Side-chain replacements in an antibody Fv modelled against ClpS

A helical methionine, touched by three heavy-chain side chains, marked the site on the target, the ATP-dependent Clp protease adapter protein ClpS from Herpetosiphon.

Target sequence: MNTRRDVATAEPQTTTDVELDFITLSDEELEKPYRVILQNDDITPMEVVVWVLEKVFEQSFEQAKRIMIEAHVKGHALVTILPFKEASARVYSAQSRARDMGFPLVLFLEPDF

Starting Fv: VH: QVQLQESGPGLVKPSETLSLTCTVSGFSLRTHGLHWVRQAPGKGLEWLGVIFKNGFETYNTPFTSRLTISVDTSKNQFSLKLSSVTAADTAVYYCARQNESAIDHWGQGTLVTVSS VL: EIVLTQSPDFQSVTPKEKVTITCRASQSVSKVLHWYQQKPDQSPKLLIKHASQLVSGIPSRFSGSGSGTDFTLTINSLEAEDAATYYCQQAKKFPFTFGQGTKLEIK

Predicted starting complex, target first:
């Protein structure tokens, strides 16, 4: 019986593109709440940030705009709180959409527990 | 080798639709911004709009009601349609590729004259 | 809309001299400002991206600097082939916009 447990990391290794040794997380760990945080970057156009927040995180236009402005002013902003499994998938989707456009958009996860 | 080439009629009548095609080679239309920029004779550069295959598209404000950019990946082409043209739309039209945030490759441009 | 204002509009320059072209943005574009060269009857050509990054294949006599609202393109020793019109362009916010252009001619 495979009893792998993925280790969720809040701090990816910094000297390589992070190569996390993922062990399968338990169902309880996948459902733990995480804060999805938008990091400011000075390259991605504001309208692309808003579009990603609307498209991937289902934010209203006004919510996405407020989040984008907060990230611009404070360096980062909370997007939403989601279970780890869903949060990870949506962060991957958001960053992939931006990379397909050539933009270095970054979001990251923090435990909300 | 990245290449872009504009094609289409050089003369368009007022009130009709200007239609241009950009044929590309050496890169994927799925992963780059695809721009149109124009330059009226003796004037500066005017950005018209961009499309990305992932669904993001936006147009310069004066053109939002009459400009459409579309992509045909099977033909390695993207196109411009500008409806209801007037003499003010006479210009050299460039197609161009965005890599990251910069437009790093341009077509040779095609002159379109709007005249009766 | 972010307006880019270039200075000067026109400059006649002796070969080997240093040339400076400025671009001022109506609001901050951070470093998302690019410089293009356009020779007569040719397409624009990207010279500098992200304010200061020289594009591969562009001669090292070209350099760029600035951040926020004030940007400079420098040609340290002008050559005859550098006679062209130069445009700055911002890509921080849509619509993307160009400066009005700076025409350089050789004396």
């Amino acid at each position: 019986m495979n009893t792998r447990r993925d280790v969720a990391t809040a701090e990816p290794q910094t000297t390589t593109d992070v190569e996390l040794d993922f062990i399968t997380l338990s169902d309880e760990e996948l459902e733990k709440p995480y804060r999805v945080i938008l990091q400011n970057d000075d390259i991605t156009p504001m309208e692309v940030v808003v579009w990603v927040l609307e498209k991937v995180f289902e934010q209203s236009f006004e919510q996405a705009k407020r989040i984008m402005i907060e990230a611009h002013v404070k360096g980062h902003a909370l997007v939403t709180i989601l279970p780890f499994k869903e949060a990870s998938a949506r962060v991957y989707s958001a960053q992939s959409r931006a990379r397909d456009m050539g933009f270095p958009l970054v979001l990251f996860l923090e435990p909300d527990f | 080798q990245v290449q872009l080439q504009e094609s289409g009629p050089g003369l368009v009548k007022p009130s009709e639709t200007l239609s241009l095609t950009c044929t590309v080679s050496g890169f994927s239309l799925r992963t780059h911004g695809l721009h149109w920029v124009r330059q009226a004779p003796g004037k500066g550069l005017e950005w018209l709009g961009v499309i990305f295959k992932n669904g993001f598209e936006t147009y310069n404000t004066p053109f939002t009601s009459r400009l459409t950019i579309s992509v045909d990946t099977s033909k390695n082409q993207f196109s411009l349609k500008l409806s209801s043209v007037t003499a003010a739309d006479t210009a050299v039209y460039y197609c161009a590729r965005q890599n990251e945030s910069a437009i790093d490759h341009w077509g040779q441009g095609t002159l379109v004259t709007v005249s009766s | 809309e972010i307006v880019l204002t270039q200075s000067p509009d026109f400059q006649s320059v002796t070969p080997k001299e240093k040339v400076t072209i400025t671009c001022r943005a109506s609001q901050s574009v951070s470093k998302v400002l690019h410089w293009y060269q356009q020779k007569p009857d040719q397409s624009p050509k990207l010279l500098i991206k992200h304010a200061s990054q020289l594009v591969s294949g562009i001669p090292s006599r070209f350099s760029g600097s600035g951040s926020g609202t004030d940007f400079t393109l420098t040609i340290n020793s002008l050559e005859a082939e550098d006679a062209a019109t130069y445009y700055c362009q911002q890509a921080k916010k849509f619509p993307f916009t160009f400066g009005q252009g700076t025409k350089l001619e050789i004396k």

All structures were computed, and every statement about binding came from a prediction, not a measurement. Numbering is sequential along each chain, and residues without a heavy-chain or light-chain label belong to ClpS. Each mutant was made from, and compared with, the best design so far, called the parent sequence.

1. Heavy-chain Phe56→Leu replaced a CDR-H2 ring that lay against Glu47, Val48, Trp51 and Met101. Predicted affinity was far lower. The complex could not be placed reliably, so a short, branched side chain may have been unable to span this helical patch.

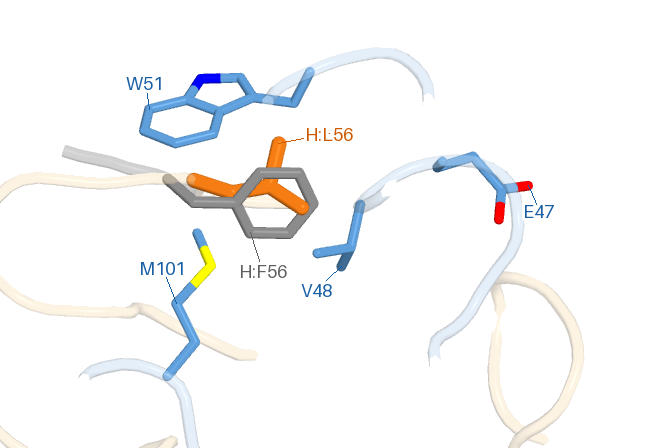
Heavy-chain Phe56→Leu beside Glu47, Val48, Trp51 and Met101, with the old side chain gray, the new one orange and target residues blue. The close-ups each come from a single predicted structure, whose polar contacts are dashed; some don't hold up in repeat predictions, and the text doesn't count them.

2. Light-chain Ser30→Lys lengthened a CDR-L1 residue that touched Asp42. Predicted affinity was about the same, and the parent sequence stayed. The lysine hydrogen-bonded to the His72 backbone, but lost light-chain contacts with Asp42 and Ile43 perhaps offset this.

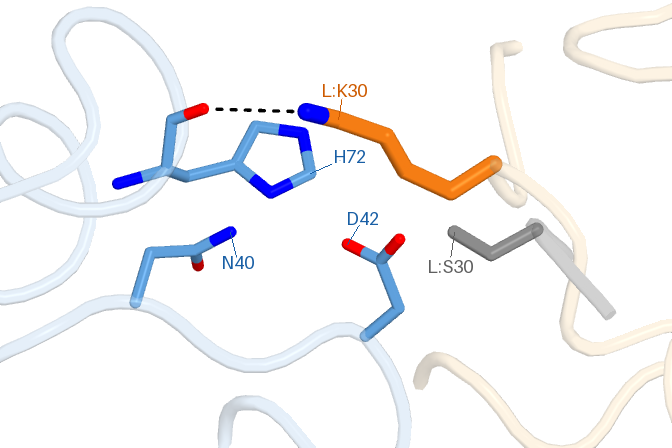
Light-chain Ser30→Lys with Asn40, Asp42 and His72.

3. Light-chain Lys93→Arg changed a CDR-L3 residue that only grazed Glu47. The calculation favored this mutant, which became the parent sequence. The arginine rested on Met46 and formed a salt bridge with Glu47. Since the charge was unchanged, the reach and shape of the guanidinium group probably mattered.

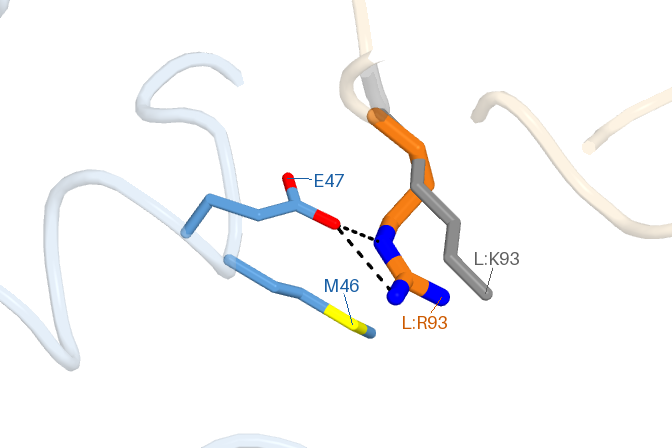
Light-chain Lys93→Arg with Met46 and Glu47.

4. Heavy-chain Asn54→Met + heavy-chain Phe56→Met replaced both the ring on the helical patch and an asparagine that touched Trp51 and Met101 and hydrogen-bonded to the Arg97 backbone. The mutant was a poorer predicted binder. The first methionine met Asp100, and the second only Val48 and Trp51. Their loss of Met101 and Arg97 may have outweighed new backbone hydrogen bonds elsewhere.

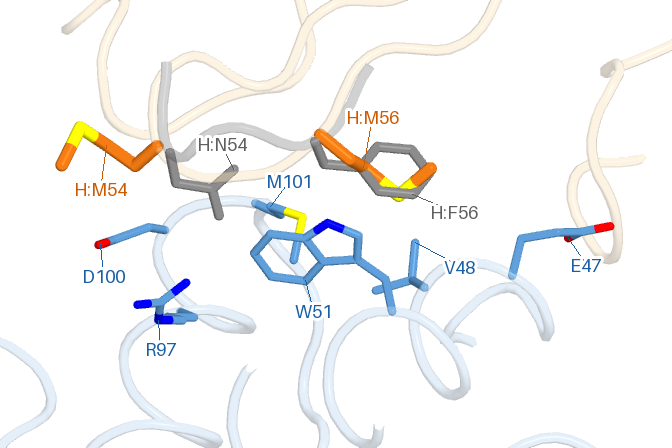
Heavy-chain Asn54→Met + heavy-chain Phe56→Met among Val48, Trp51, Arg97, Asp100 and Met101.

5. Heavy-chain Gly55→Tyr + heavy-chain Glu100→Ala altered two marginal contacts, the first with Trp51 and the second with Met101, Gly102 and Phe103. The calculation strongly disfavored the pair. The tyrosine lay against Trp51, Arg97 and Met101 and hydrogen-bonded to Asp100, while the alanine made a backbone hydrogen bond with Gly102. Heavy-chain Asn54 lost its contacts, suggesting displacement by the ring, though neither replacement was tested alone.

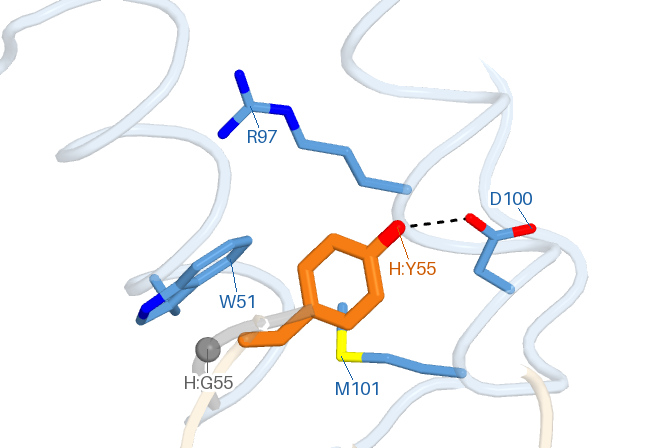
Heavy-chain Gly55→Tyr with Trp51, Arg97, Asp100 and Met101.

6. Heavy-chain Glu100→Asn + light-chain Val32→Ile changed the same glutamate and a valine resting on Ile43. The calculation showed no clear preference, and neither was kept. Both new residues made much the same contacts as the old, consistent with conservative changes.

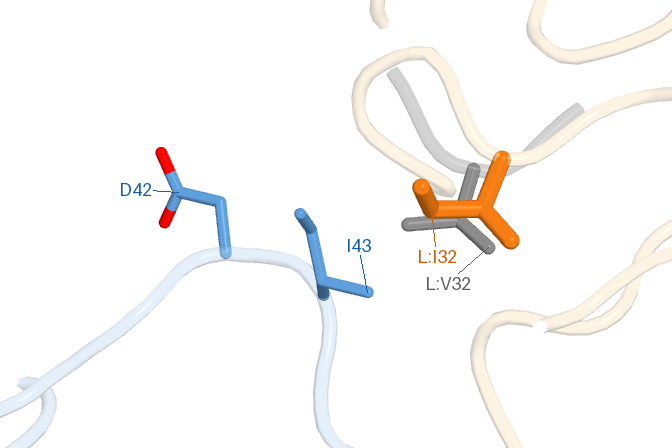
Light-chain Val32→Ile with Asp42 and Ile43.

7. Heavy-chain Thr31→Ser + heavy-chain Glu100→Leu replaced a threonine that skimmed Asp100, along with the glutamate near Gly102. Predicted affinity fell. The serine still skimmed Asp100, and the leucine settled against Gly102. The contacts did not explain the drop, though heavy-chain position 100 may prefer a polar side chain.

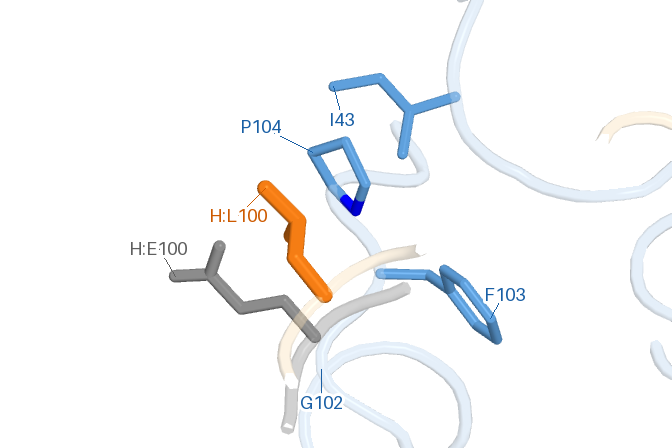
Heavy-chain Glu100→Leu with Ile43, Gly102, Phe103 and Pro104.

8. Heavy-chain Phe52→Tyr + heavy-chain Ser101→Thr modified a ring lying on Met101 and a serine that scarcely reached Phe103. This was a better predicted binder and became the parent sequence. The tyrosine stayed on Met101, the threonine pressed against Phe103, and heavy-chain Gln98 gained a hydrogen bond to the Met101 backbone. A closer fit here probably helped, but the credit could not be divided.

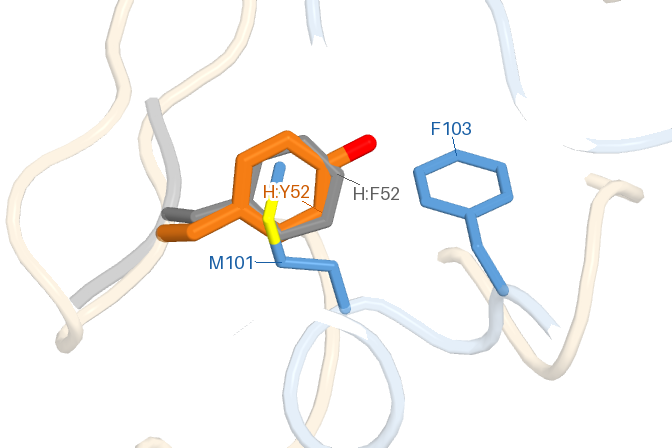
Heavy-chain Phe52→Tyr with Met101 and Phe103.

9. Heavy-chain Tyr52→Leu + heavy-chain Asn54→Val exchanged two neighbors of Met101, the second also contacting Trp51 and Arg97. Predicted affinity dropped steeply, and no dependable arrangement of the complex emerged. Removing an aromatic face and a hydrogen-bonding amide together may have left CDR-H2 poorly anchored.

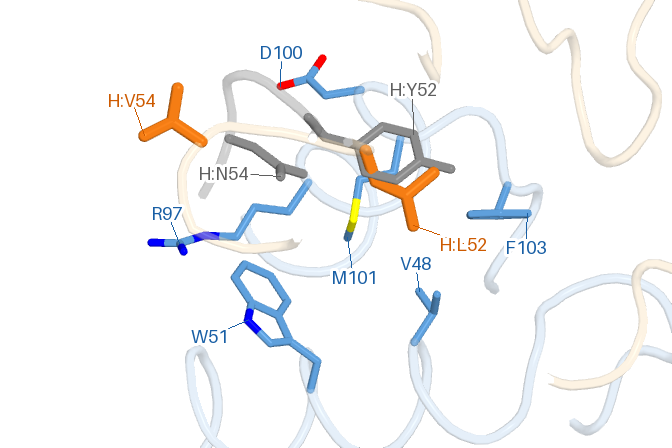
Heavy-chain Tyr52→Leu + heavy-chain Asn54→Val near Trp51, Arg97, Met101 and Phe103.

10. Heavy-chain Gln98→Asn shortened the CDR-H3 residue that hydrogen-bonded to the Met101 backbone. The calculation disfavored it. The asparagine had no stable target contact, and heavy-chain Thr101 came away from Phe103. The amide probably needed the extra methylene of glutamine to reach its partner.

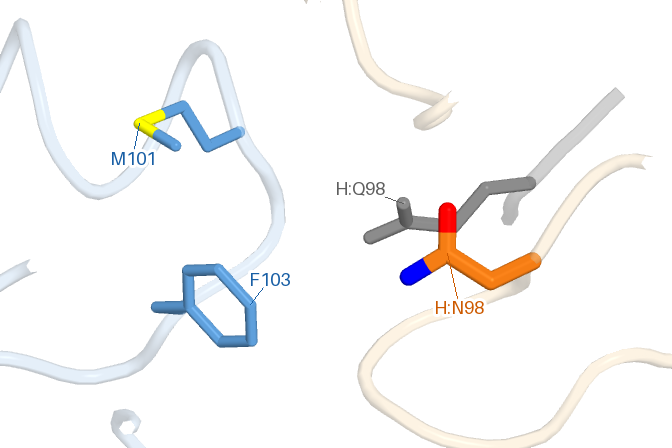
Heavy-chain Gln98→Asn with Met101 and Phe103.

11. Heavy-chain Thr58→Phe enlarged a residue that had no consistent contact with ClpS. Predicted affinity hardly moved, so the threonine stayed. The ring only brushed Glu47, apparently too peripheral to matter.

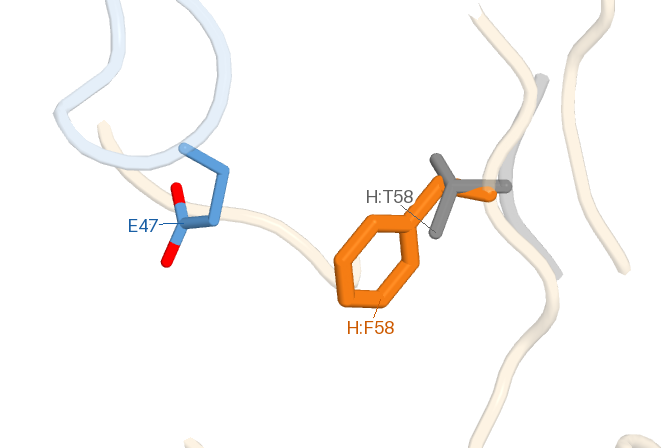
Heavy-chain Thr58→Phe with Glu47.

12. Heavy-chain Thr101→Ser + light-chain Ser30→Asn changed the threonine on Phe103 and a serine by then only just touching Asp42. The mutant was a comparable predicted binder and was not retained. The new serine eased away from Phe103, while the asparagine hydrogen-bonded to the Asp42 backbone. The effects may have cancelled, or both may have been small.

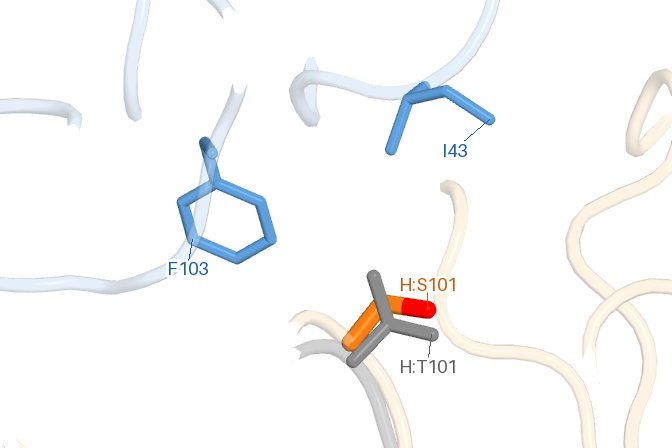
Heavy-chain Thr101→Ser with Ile43 and Phe103.

13. Heavy-chain Thr101→Gly removed the side chain resting on Phe103. The result was a far poorer predicted binder. Glycine made only glancing contacts, and light-chain Val32 lost Ile43, although other heavy-chain residues reached Phe103. Since serine had been tolerated, added loop flexibility may have mattered alongside lost packing.

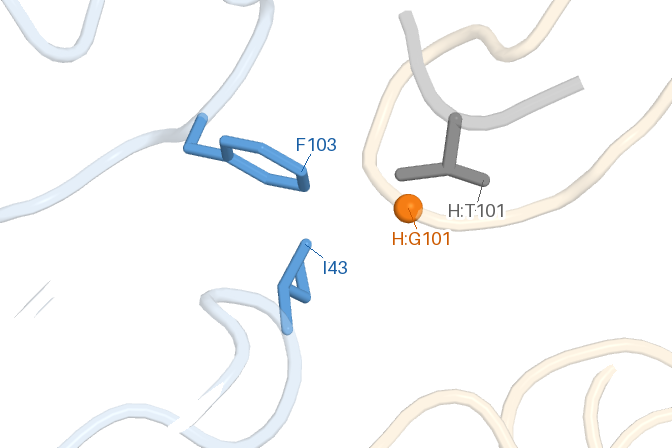
Heavy-chain Thr101→Gly with Ile43 and Phe103.

14. Heavy-chain Lys53→His + heavy-chain Phe56→Met replaced a lysine without lasting target contact and the ring on Glu47, Val48, Trp51 and Met101. Predicted affinity was higher, and both entered the parent sequence. The histidine stayed off the target, the methionine covered Glu47, Val48 and Trp51, and heavy-chain Asn54 traded its contacts for a hydrogen bond to Asp100. Flexible, unbranched methionine may fit where leucine did not, but it also appeared in disfavored mutant 4, and the histidine could have helped indirectly.

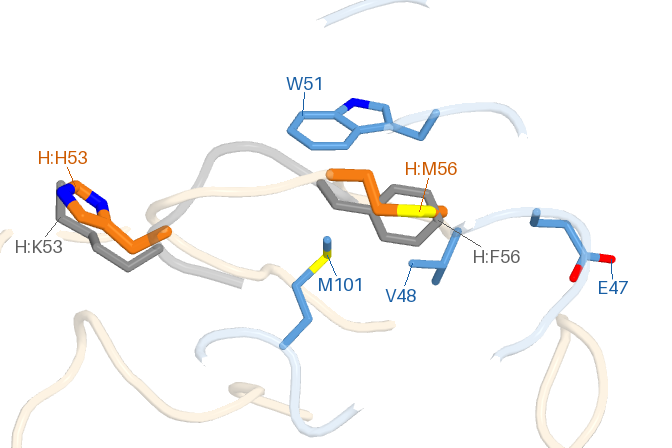
Heavy-chain Lys53→His + heavy-chain Phe56→Met with Glu47, Val48, Trp51 and Met101.

15. Heavy-chain Gln98→Ile + heavy-chain Thr101→Ser altered the partners of the Met101 backbone and Phe103. The pair was heavily disfavored by the calculation. Isoleucine made no sustained contact, serine only grazed Ile43 and Phe103, and hydrogen bonds to Asp42, Thr44 and Asp100 disappeared. Given mutants 10 and 12, losing the glutamine was the likelier cause.

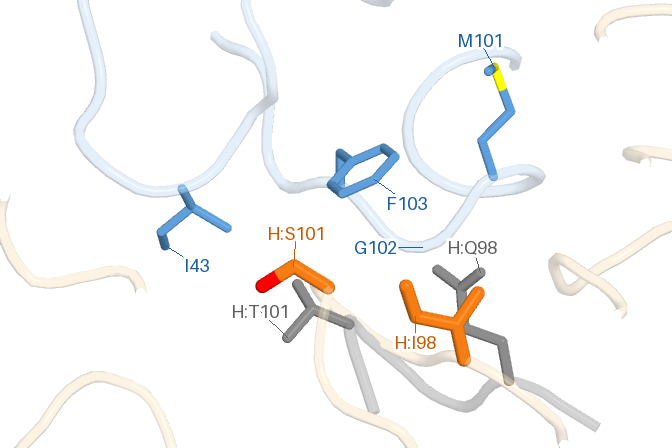
Heavy-chain Gln98→Ile + heavy-chain Thr101→Ser with Ile43, Met101, Gly102 and Phe103.

16. Heavy-chain Gly55→Glu added a side chain where glycine had lightly touched Trp51 and Met101. Predicted affinity was essentially unchanged, and the parent sequence stood. The glutamate lay against both and formed a salt bridge with Arg97. Repulsion from nearby Asp100, which also lost its hydrogen bond to heavy-chain Asn54, plausibly cancelled the gain.

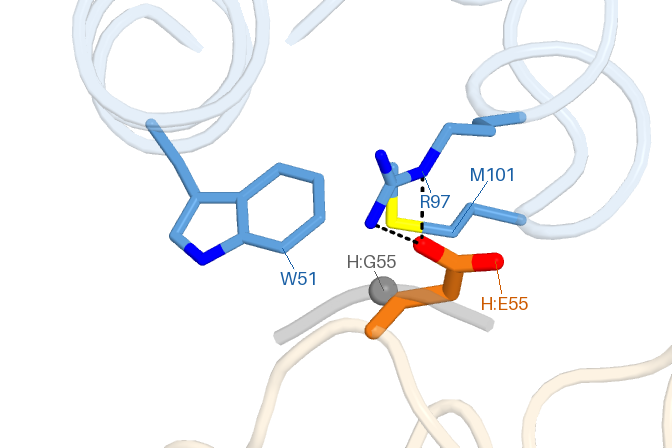
Heavy-chain Gly55→Glu with Trp51, Arg97 and Met101.

Mutant 14 was the best overall, a far better predicted binder than the start, with a confidently modelled interface. It carried heavy-chain Phe52→Tyr + Lys53→His + Phe56→Met + Ser101→Thr, together with light-chain Lys93→Arg.

Final Fv: VH: QVQLQESGPGLVKPSETLSLTCTVSGFSLRTHGLHWVRQAPGKGLEWLGVIYHNGMETYNTPFTSRLTISVDTSKNQFSLKLSSVTAADTAVYYCARQNETAIDHWGQGTLVTVSS VL: EIVLTQSPDFQSVTPKEKVTITCRASQSVSKVLHWYQQKPDQSPKLLIKHASQLVSGIPSRFSGSGSGTDFTLTINSLEAEDAATYYCQQAKRFPFTFGQGTKLEIK

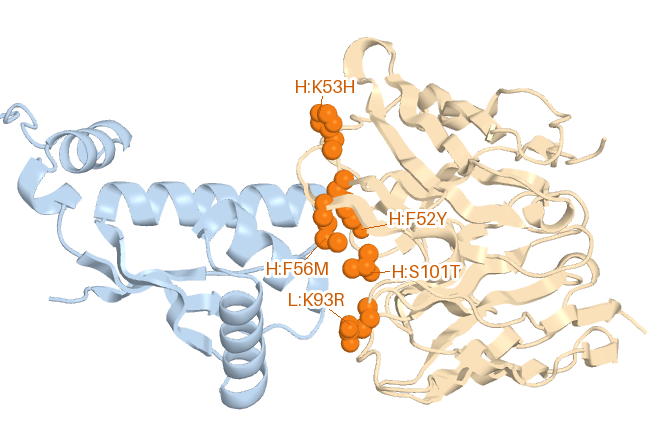
The final complex, with ClpS pale blue, the Fv pale orange and side chains that differ from the start as orange spheres.

On the ClpS helices, the predictions favored an aromatic ring at heavy-chain position 52 against Met101, and methionine or phenylalanine at heavy-chain position 56 across Glu47, Val48 and Trp51. Hydrogen-bonding heavy-chain Asn54 appeared worth keeping, although it was only replaced in pairs. In CDR-H3, they favored heavy-chain Gln98 reaching the Met101 backbone and a small hydroxyl side chain at heavy-chain position 101 beside Phe103. Light-chain Arg93, paired with Glu47, was the one gain traced to a single replacement, while light-chain Val32, Lys92 and Phe94 lined the loop from Ile43 to Pro45.

The predictions argued against leucine at heavy-chain position 56, a shorter or nonpolar residue at heavy-chain position 98, and glycine at heavy-chain position 101. Less certainly, they disfavored a bulky ring at heavy-chain position 55 and nonpolar residues at heavy-chain position 100. New contacts at the rim brought no predicted gain when existing ones were lost in exchange.